# Tuning a minibinder against a Streptomyces DUF317 protein

The target is a DUF317 domain-containing protein from Streptomyces, and the sequence used here may cover just one domain.

Target sequence: MPSLDLPTTATAAEIITAALAERDITAEFMDEPLIGAGTNTWLDISSDQTATDVDYSRPYVSLYVYTEQTDDASVDRPIESRFDSWRVVVGDGTGRERLAFTAPAPEVDPVVEYIANWLTAPQN

The binding site spans several strands and their neighbouring loops, where acidic side chains mingle with aromatic and aliphatic ones. The binder is a helical protein of 83 residues.

Starting binder: FRKLSKEEIKELEKIMKEKLKIGKKAIEEAIKNEDIEGLEKILEENEKNANIALKYGLKDVLKSFVKLKPVILFIIEKFKKRQ

In silico complex, binder last:
């Protein structure tokens, strides 16, 4: 039984940024306010973890919660439904992106593990 | 293809920043009209602009073009569900 109560108002960004930081992984909060687009907030994670800003000319991850009820993408609010899902989008640095991983929104640990493995994946 | 001079790269960056402004307004117009074909064409142009920015090391404009992509794709998906 956990000895600490988590804040019920913690945003998805706050929760997963803290979990990533335990693995020494830095994420950058992003928004793109466009009229009529709804809420569009996400986290970017650079393959170069020594940089202070995400470098999109190198591989990166864009990470957000998809809210099925409202059909929105965000990280700036609490996770409110078990039908919400994390979406992990990978950019290869050439302008191409793909949806690489999804998990139920309450399942933070699988997302962190995916990102940690992605950052350290062996190459030959 | 020939390399660009420093002056040519500066001019290209100005052009790319203007394309970014025009592109954002075009996205907002297409959203207002629920114009899926328009959004798909804007996405294609955004990809071309991102590739140009990448080729010439224009990191700030590259970041701006790249972060528009998930937004455009998400809106297209949303409108297609309504059909």
């Amino acid at each position: 039984m956990p000895s600490l109560d988590l804040p019920t108002t913690a945003t998805a960004a706050e929760i997963i940024t803290a979990a990533l930081a335990e693995r020494d992984i830095t994420a950058e909060f992003m928004d793109e306010p466009l009229i009529g687009a709804g809420t569009n907030t996400w986290l970017d994670i650079s393959s170069d973890q020594t940089a202070t800003d995400v470098d999109y000319s190198r591989p990166y991850v864009s990470l957000y919660v998809y809210t099925e009820q409202t059909d929105d993408a965000s990280v700036d609010r609490p996770i409110e439904s078990r039908f919400d899902s994390w979406r992990v989008v990978v950019g290869d640095g050439t302008g191409r992106e793909r949806l690489a991983f999804t998990a139920p929104a309450p399942e933070v640990d699988p997302v962190v593990e995916y990102i940690a493995n992605w950052l350290t994946a062996p190459q030959n | 293809f020939r390399k660009l001079s420093k002056e040519e790269i500066k001019e290209l960056e100005k052009i790319m920043k203007e394309k970014l402004k025009i592109g954002k307004k075009a996205i907002e117009e297409a959203i207002k009209n629920e114009d899926i074909e328009g959004l798909e064409k804007i996405l294609e142009e955004n990809e071309k602009n991102a590739n140009i920015a990448l080729k010439y090391g224009l990191k700030d404009v590259l970041k701006s073009f790249v972060k528009l992509k998930p937004v455009i794709l998400f809106i297209i998906e949303k409108f297609k569900k309504r059909q």

All structures and binding effects described here come from computation, not experiment.

At the outset, binder helix 1 lies against the target loop from L34 to A37, helix 2 touches target S57 and T94, and helix 3 supplies most of the interface. Each mutant is built on and compared with the reference, meaning the best design so far.

## L54Q and D60K

Together, L54Q in helix 2 and D60K in helix 3 are predicted to impair binding. In the reference, binder L54 rests against target S57 and T94, while binder D60 has no stable partner. The mutant cannot be placed reliably on the target, so neither swap can be singled out, and both are dropped.

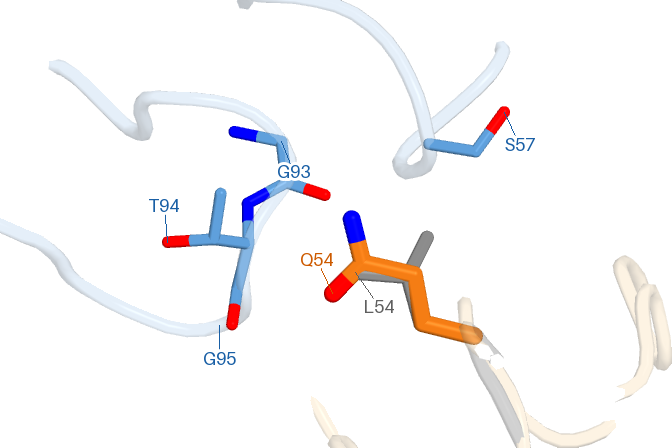
L54Q is overlaid on the earlier pose, with the old side chain in gray, the new one in orange and target S57, G93, T94 and G95 in blue. Dashes in these pictures mark polar contacts in a single prediction; some don't hold up in repeat predictions, and the text doesn't count them.

## V71H

Predicted binding is reduced by V71H in helix 3. The valine sits against target E32 and N40, whereas the mutant's placement is uncertain. A larger, more polar ring may fit this space poorly. Valine stays.

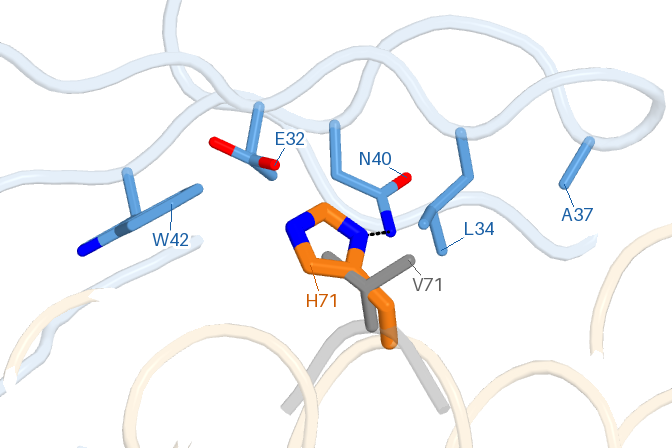
V71H is shown among target E32, L34, A37, N40 and W42.

## F74Y

The helix 3 swap F74Y brings a predicted loss. Binder F74 lies against target Y66, D71, D72 and A73. Tyrosine adds only a hydroxyl, which might crowd this patch, but there is no dependable model of the mutant to confirm that. The swap is discarded.

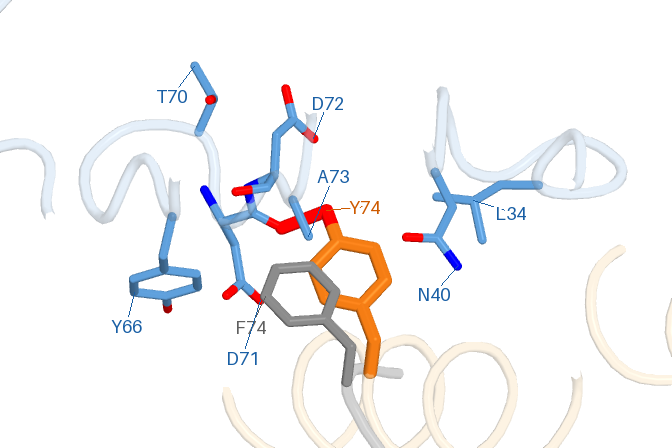
F74Y is shown beside target Y66, D71, D72 and A73.

## K63R and K81Y

With K63R and K81Y, both in helix 3, the modelled interaction gets weaker. Binder K63 forms a salt bridge with target E28 and touches M30 and Y56. Binder K81 hydrogen-bonds to target Y66 and pairs with D71. Tyrosine cannot keep that charge pair, a plausible cost, although the mutant's pose is unresolved. Both lysines remain.

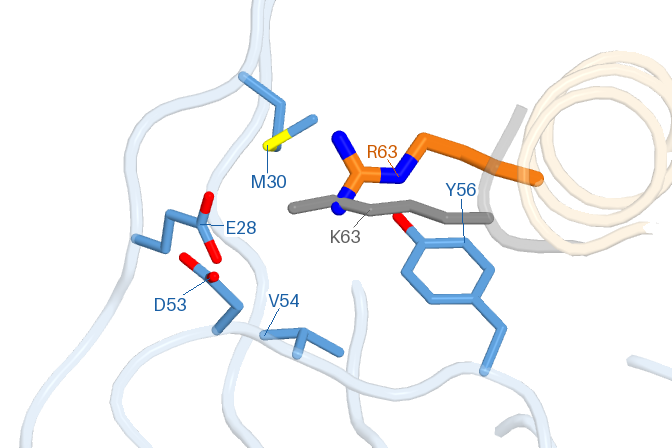
K63R is shown near target E28, M30, D53 and Y56.

## V66K and I75L

Predicted binding is improved by V66K and I75L in helix 3. Binder V66 touches target Y56 and Y60, and the lysine keeps the Y56 contact. Binder L75 meets target A37 just as isoleucine does. Added positive charge may suit this acidic target, but the contacts do not explain the gain or show which swap supplies it. This mutant becomes the reference.

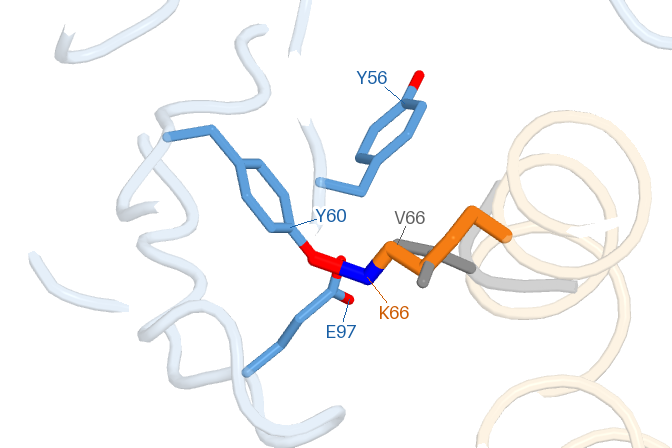
V66K is shown with target Y56, Y60 and E97.

## K66Y

K66Y is predicted to be neutral. Either side chain leans on target Y56, and elsewhere binder K78 gains a hydrogen bond to the backbone of target D71. A positive charge therefore seems dispensable at binder position 66. The reference keeps its lysine.

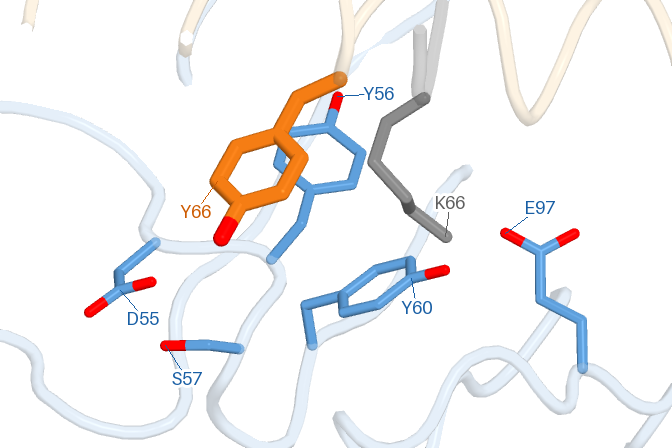
The binder's K66Y swap is shown near target Y56, Y60 and E97.

## K24N

K24N in helix 1 causes a large predicted loss. Binder K24 makes a salt bridge with target E32 and lies against L34, using both its charged tip and its hydrocarbon stem. Short, neutral asparagine probably does neither job, though the mutant has no trustworthy pose to inspect. Lysine is retained.

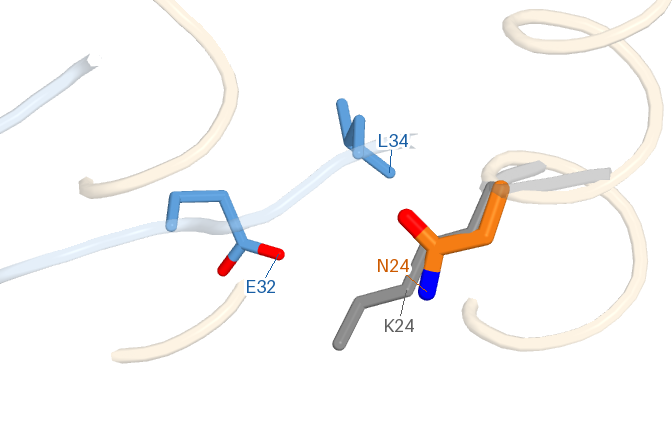
K24N is overlaid on the earlier pose beside target E32 and L34.

## K67A

K67A in helix 3 is predicted to be strongly deleterious. Binder K67 contacts target M30, E32 and W42, hydrogen-bonds to the D31 backbone and forms a salt bridge with E32. No reliable complex emerges for the mutant, but a methyl group presumably cannot replace this network. The swap is rejected.

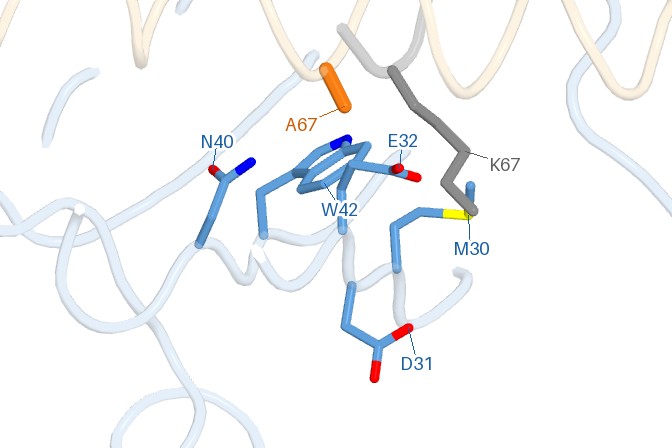
K67A is shown with target M30, D31, E32 and W42.

## K66E

The modelled interaction gets much weaker with K66E. The lysine rests on target Y56, while the glutamate mutant's position is uncertain. Since valine, lysine and tyrosine are all accommodated here, the likely problem is bringing negative charge to an acidic surface, with target E97 nearby. The reference stands.

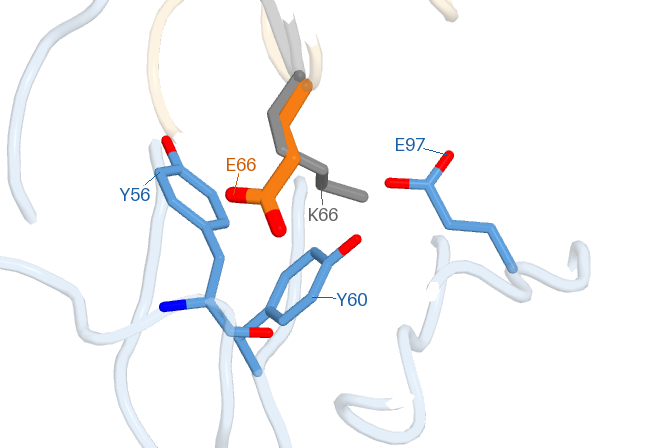
K66E is overlaid on the earlier pose near target Y56, Y60 and E97.

## K24R and K63R

Predicted binding is essentially unchanged by K24R with K63R. Binder R24 preserves the contacts with target E32 and L34 and adds a hydrogen bond to the P33 backbone. Binder R63 keeps its predecessor's partners, including target E28, and also reaches D53. Elsewhere, salt bridges appear to target E97 and D72, while binder F74 loses touch with target Y66.

Extra contacts thus need not add up to a predicted gain, and neither swap is kept. The apparent tolerance of R63 hints that K81Y accounts for the earlier loss.

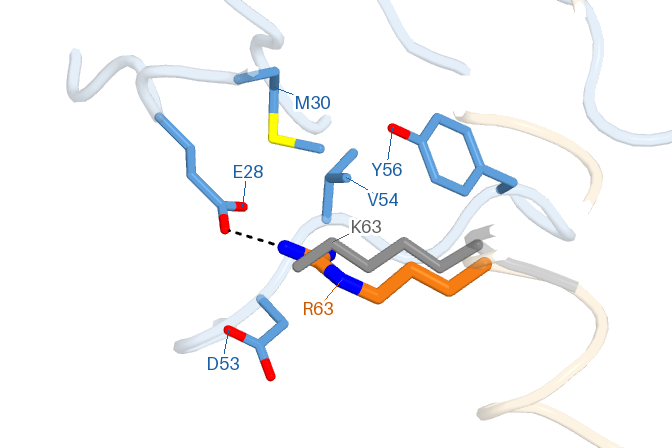
K63R is shown among target E28, M30, D53 and Y56.

## P70F

P70F in helix 3 yields a large predicted gain. The proline makes no lasting contact, whereas phenylalanine nestles against target W42, Y64 and A73. Covering this largely aromatic patch is a likely reason, and removing a proline may also favor a regular helix.

Binder K66 gains a hydrogen bond to target S62, and binder K78 a salt bridge to target D72. Meanwhile, binder K67 loses its salt bridge to target E32, and binder E28 its contact with target L34. The mutant is the new reference.

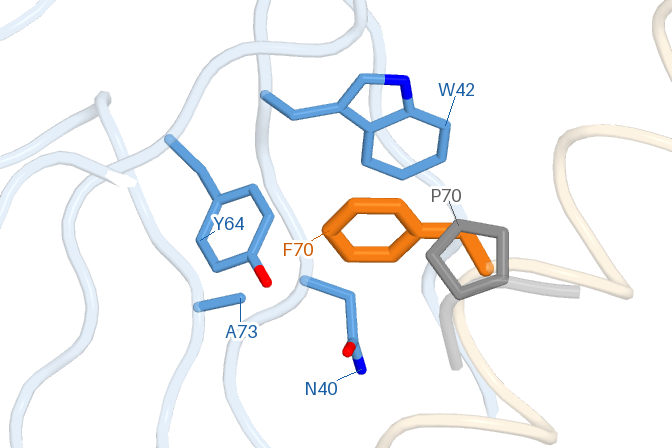
P70F is shown with target N40, W42, Y64 and A73.

## L54Q and K66V

The pair L54Q and K66V is predicted to be neutral. Binder Q54 still touches target S57 but no longer T94. In this reference, binder K66 contacts target Y56, Y60, S62 and E97, of which valine keeps only Y56. Binder L75 also parts from target A37. The lysine's polar contacts appear inessential in this setting, though the two swaps could offset each other. Neither is carried forward.

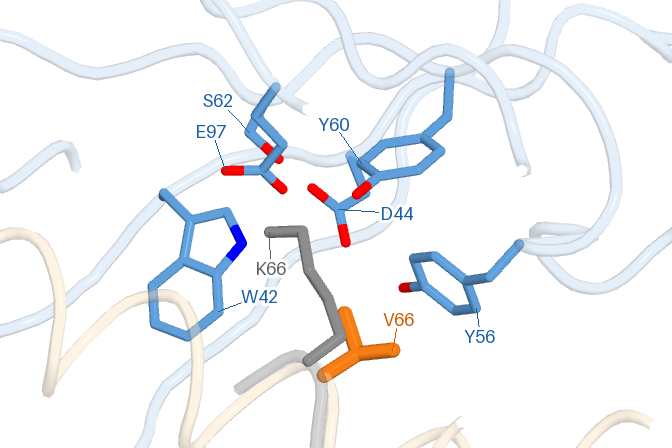
K66V is shown near target Y56, Y60, S62 and E97.

## I27M and K78Y

Combining I27M in helix 1 with K78Y in helix 3 is predicted to impair binding. Methionine maintains the contact with target L34. Tyrosine stays against target D71 but lacks the lysine's salt bridge to D72. That missing charge pair may matter, although neither swap is tested alone. New contacts from binder K59 and L62 to target D55 and S57 do not compensate, and the mutant is set aside.

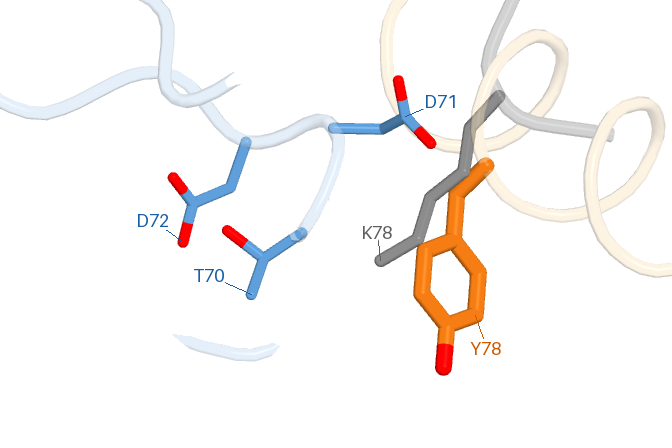
K78Y is shown beside target T70, D71 and D72.

## K67Y

Predicted binding is sharply reduced by K67Y. Tyrosine touches target E32 and N40, giving up the lysine's contact with W42 and its hydrogen bond to the D31 backbone. Contacts with target G95, A37 and D71 are lost elsewhere, despite a new salt bridge to E97. With both alanine and tyrosine faring badly, this position seems to need lysine's flexible reach and charged tip. Binder K67 stays.

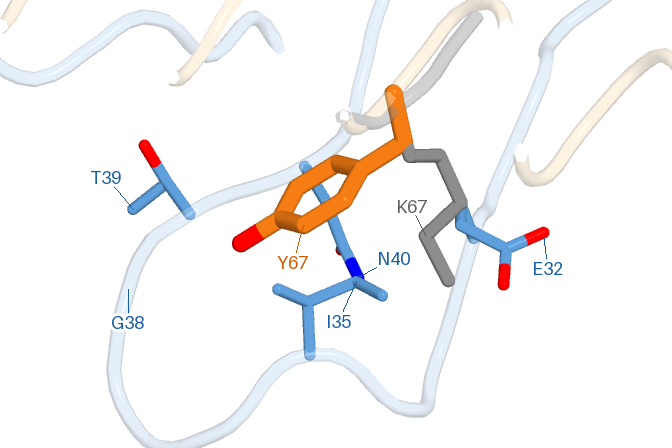
K67Y is shown near target E32, I35 and N40, with the old binder overlaid on the new pose.

## E28V

E28V in binder helix 1 leaves predicted binding about the same. The glutamate lies against target I35 and hydrogen-bonds to its backbone, while valine only grazes L34 and I35. That hydrogen bond appears expendable, but with no gain the reference keeps glutamate.

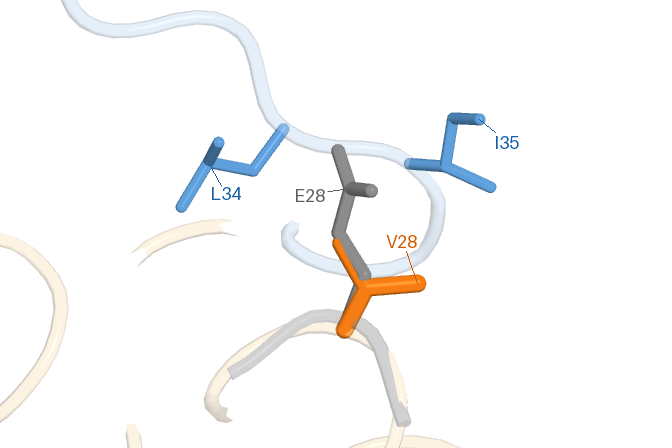
The binder's E28V swap is shown beside target L34 and I35.

## E28G and E47R

E28G with the helix 2 swap E47R is predicted to be highly deleterious. Glycine makes no persistent target contact, and binder position 47 merely brushes target G95 before and after. Given the valine result, the lost I35 hydrogen bond is an unlikely explanation by itself. Glycine may loosen helix 1, or the charge reversal may contribute, but the contacts cannot decide. Both swaps are dropped.

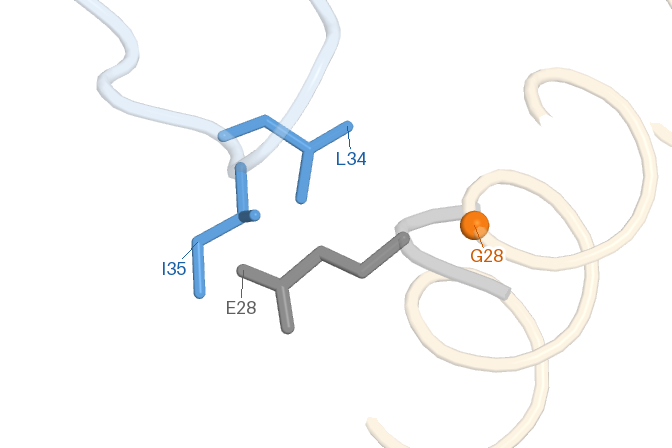
The binder's E28G swap is shown beside target L34 and I35.

## I27V and F74Q

I27V and F74Q together are predicted to improve binding. Binder V27 retains the contact with target L34. Binder Q74 gives up the ring's contacts with target Y66, D71 and D72, remains against Y64 and A73, and adds a hydrogen bond to Y64. Binder L68 also loses touch with target E32. A flexible amide may suit this polar edge better than phenylalanine or tyrosine, but the gain belongs to the pair. Both swaps enter the reference.

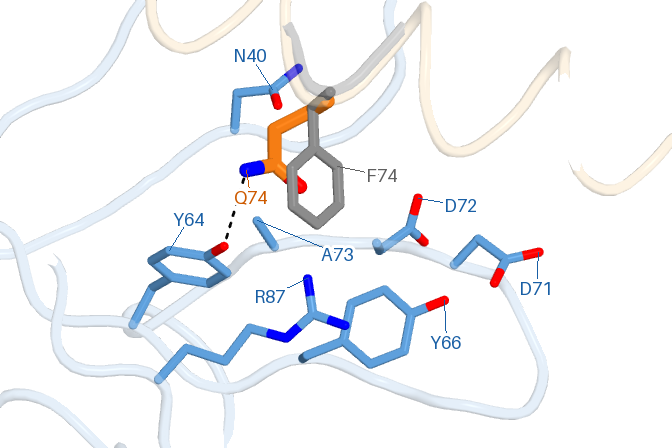
F74Q is shown among target Y64, Y66, D71, D72 and A73.

## F70M and V71F

With F70M and V71F, the modelled interaction gets far weaker. Methionine still meets target W42 and Y64 and makes a backbone hydrogen bond to N40, but loses A73. Binder F71 touches only target L34, where valine also reaches E32 and N40. Helix 1 loses contacts with target I35, G36 and A37, suggesting that extra bulk at position 71 may push it off the loop. Either swap could be responsible, and neither is kept.

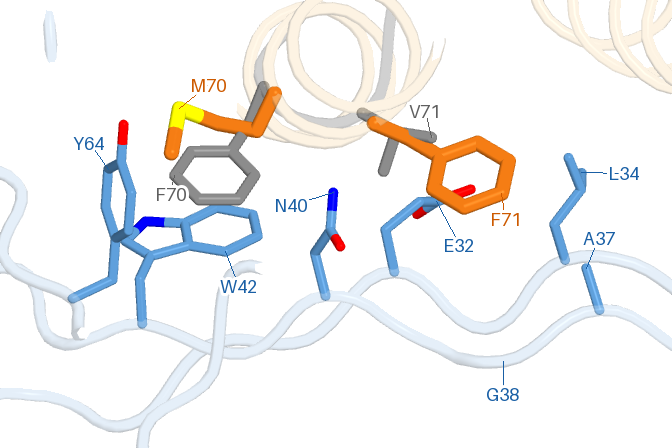
F70M and V71F are shown with target E32, L34, N40, W42 and Y64.

## The resulting design

The best design carries I27V, V66K, P70F, F74Q and I75L. Its predicted binding is greatly improved over the start, and its interface is modelled with confidence.

Final binder: FRKLSKEEIKELEKIMKEKLKIGKKAVEEAIKNEDIEGLEKILEENEKNANIALKYGLKDVLKSFKKLKFVILQLIEKFKKRQ

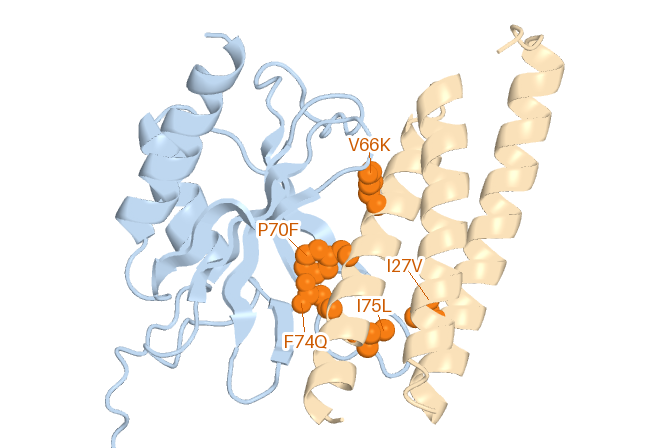
The whole final complex is shown with the target in pale blue, the binder in pale orange and the side chains that differ from the start as orange spheres.

## What this target wants from a binder

The predictions favor a helix that covers the target's W42, Y64 and A73 patch with an aromatic ring, as binder F70 does. Next to it, they favor a compact valine at 71. Glutamine at 74, which hydrogen-bonds to target Y64, is favored at least in company with valine at 27.

Around this centre, long, positively charged side chains suit the models. Binder K67 reaches target D31 and W42, and lysine or arginine at 24 engages target E32 and L34. Binder K63, K78 and K81 pair with further acidic residues, though the evidence for them comes only from double swaps. Aliphatic residues at binder positions 27, 31 and 75 cover the target loop from L34 to A37.

Binder position 66 accepts varied side chains, and position 28 tolerates valine. The predictions argue against glutamate at 66, asparagine at 24, alanine or tyrosine at 67, histidine at 71 and tyrosine at 74. More tentatively, they disfavor glycine at 28, methionine at 70 with phenylalanine at 71, and tyrosine in place of K78 or K81.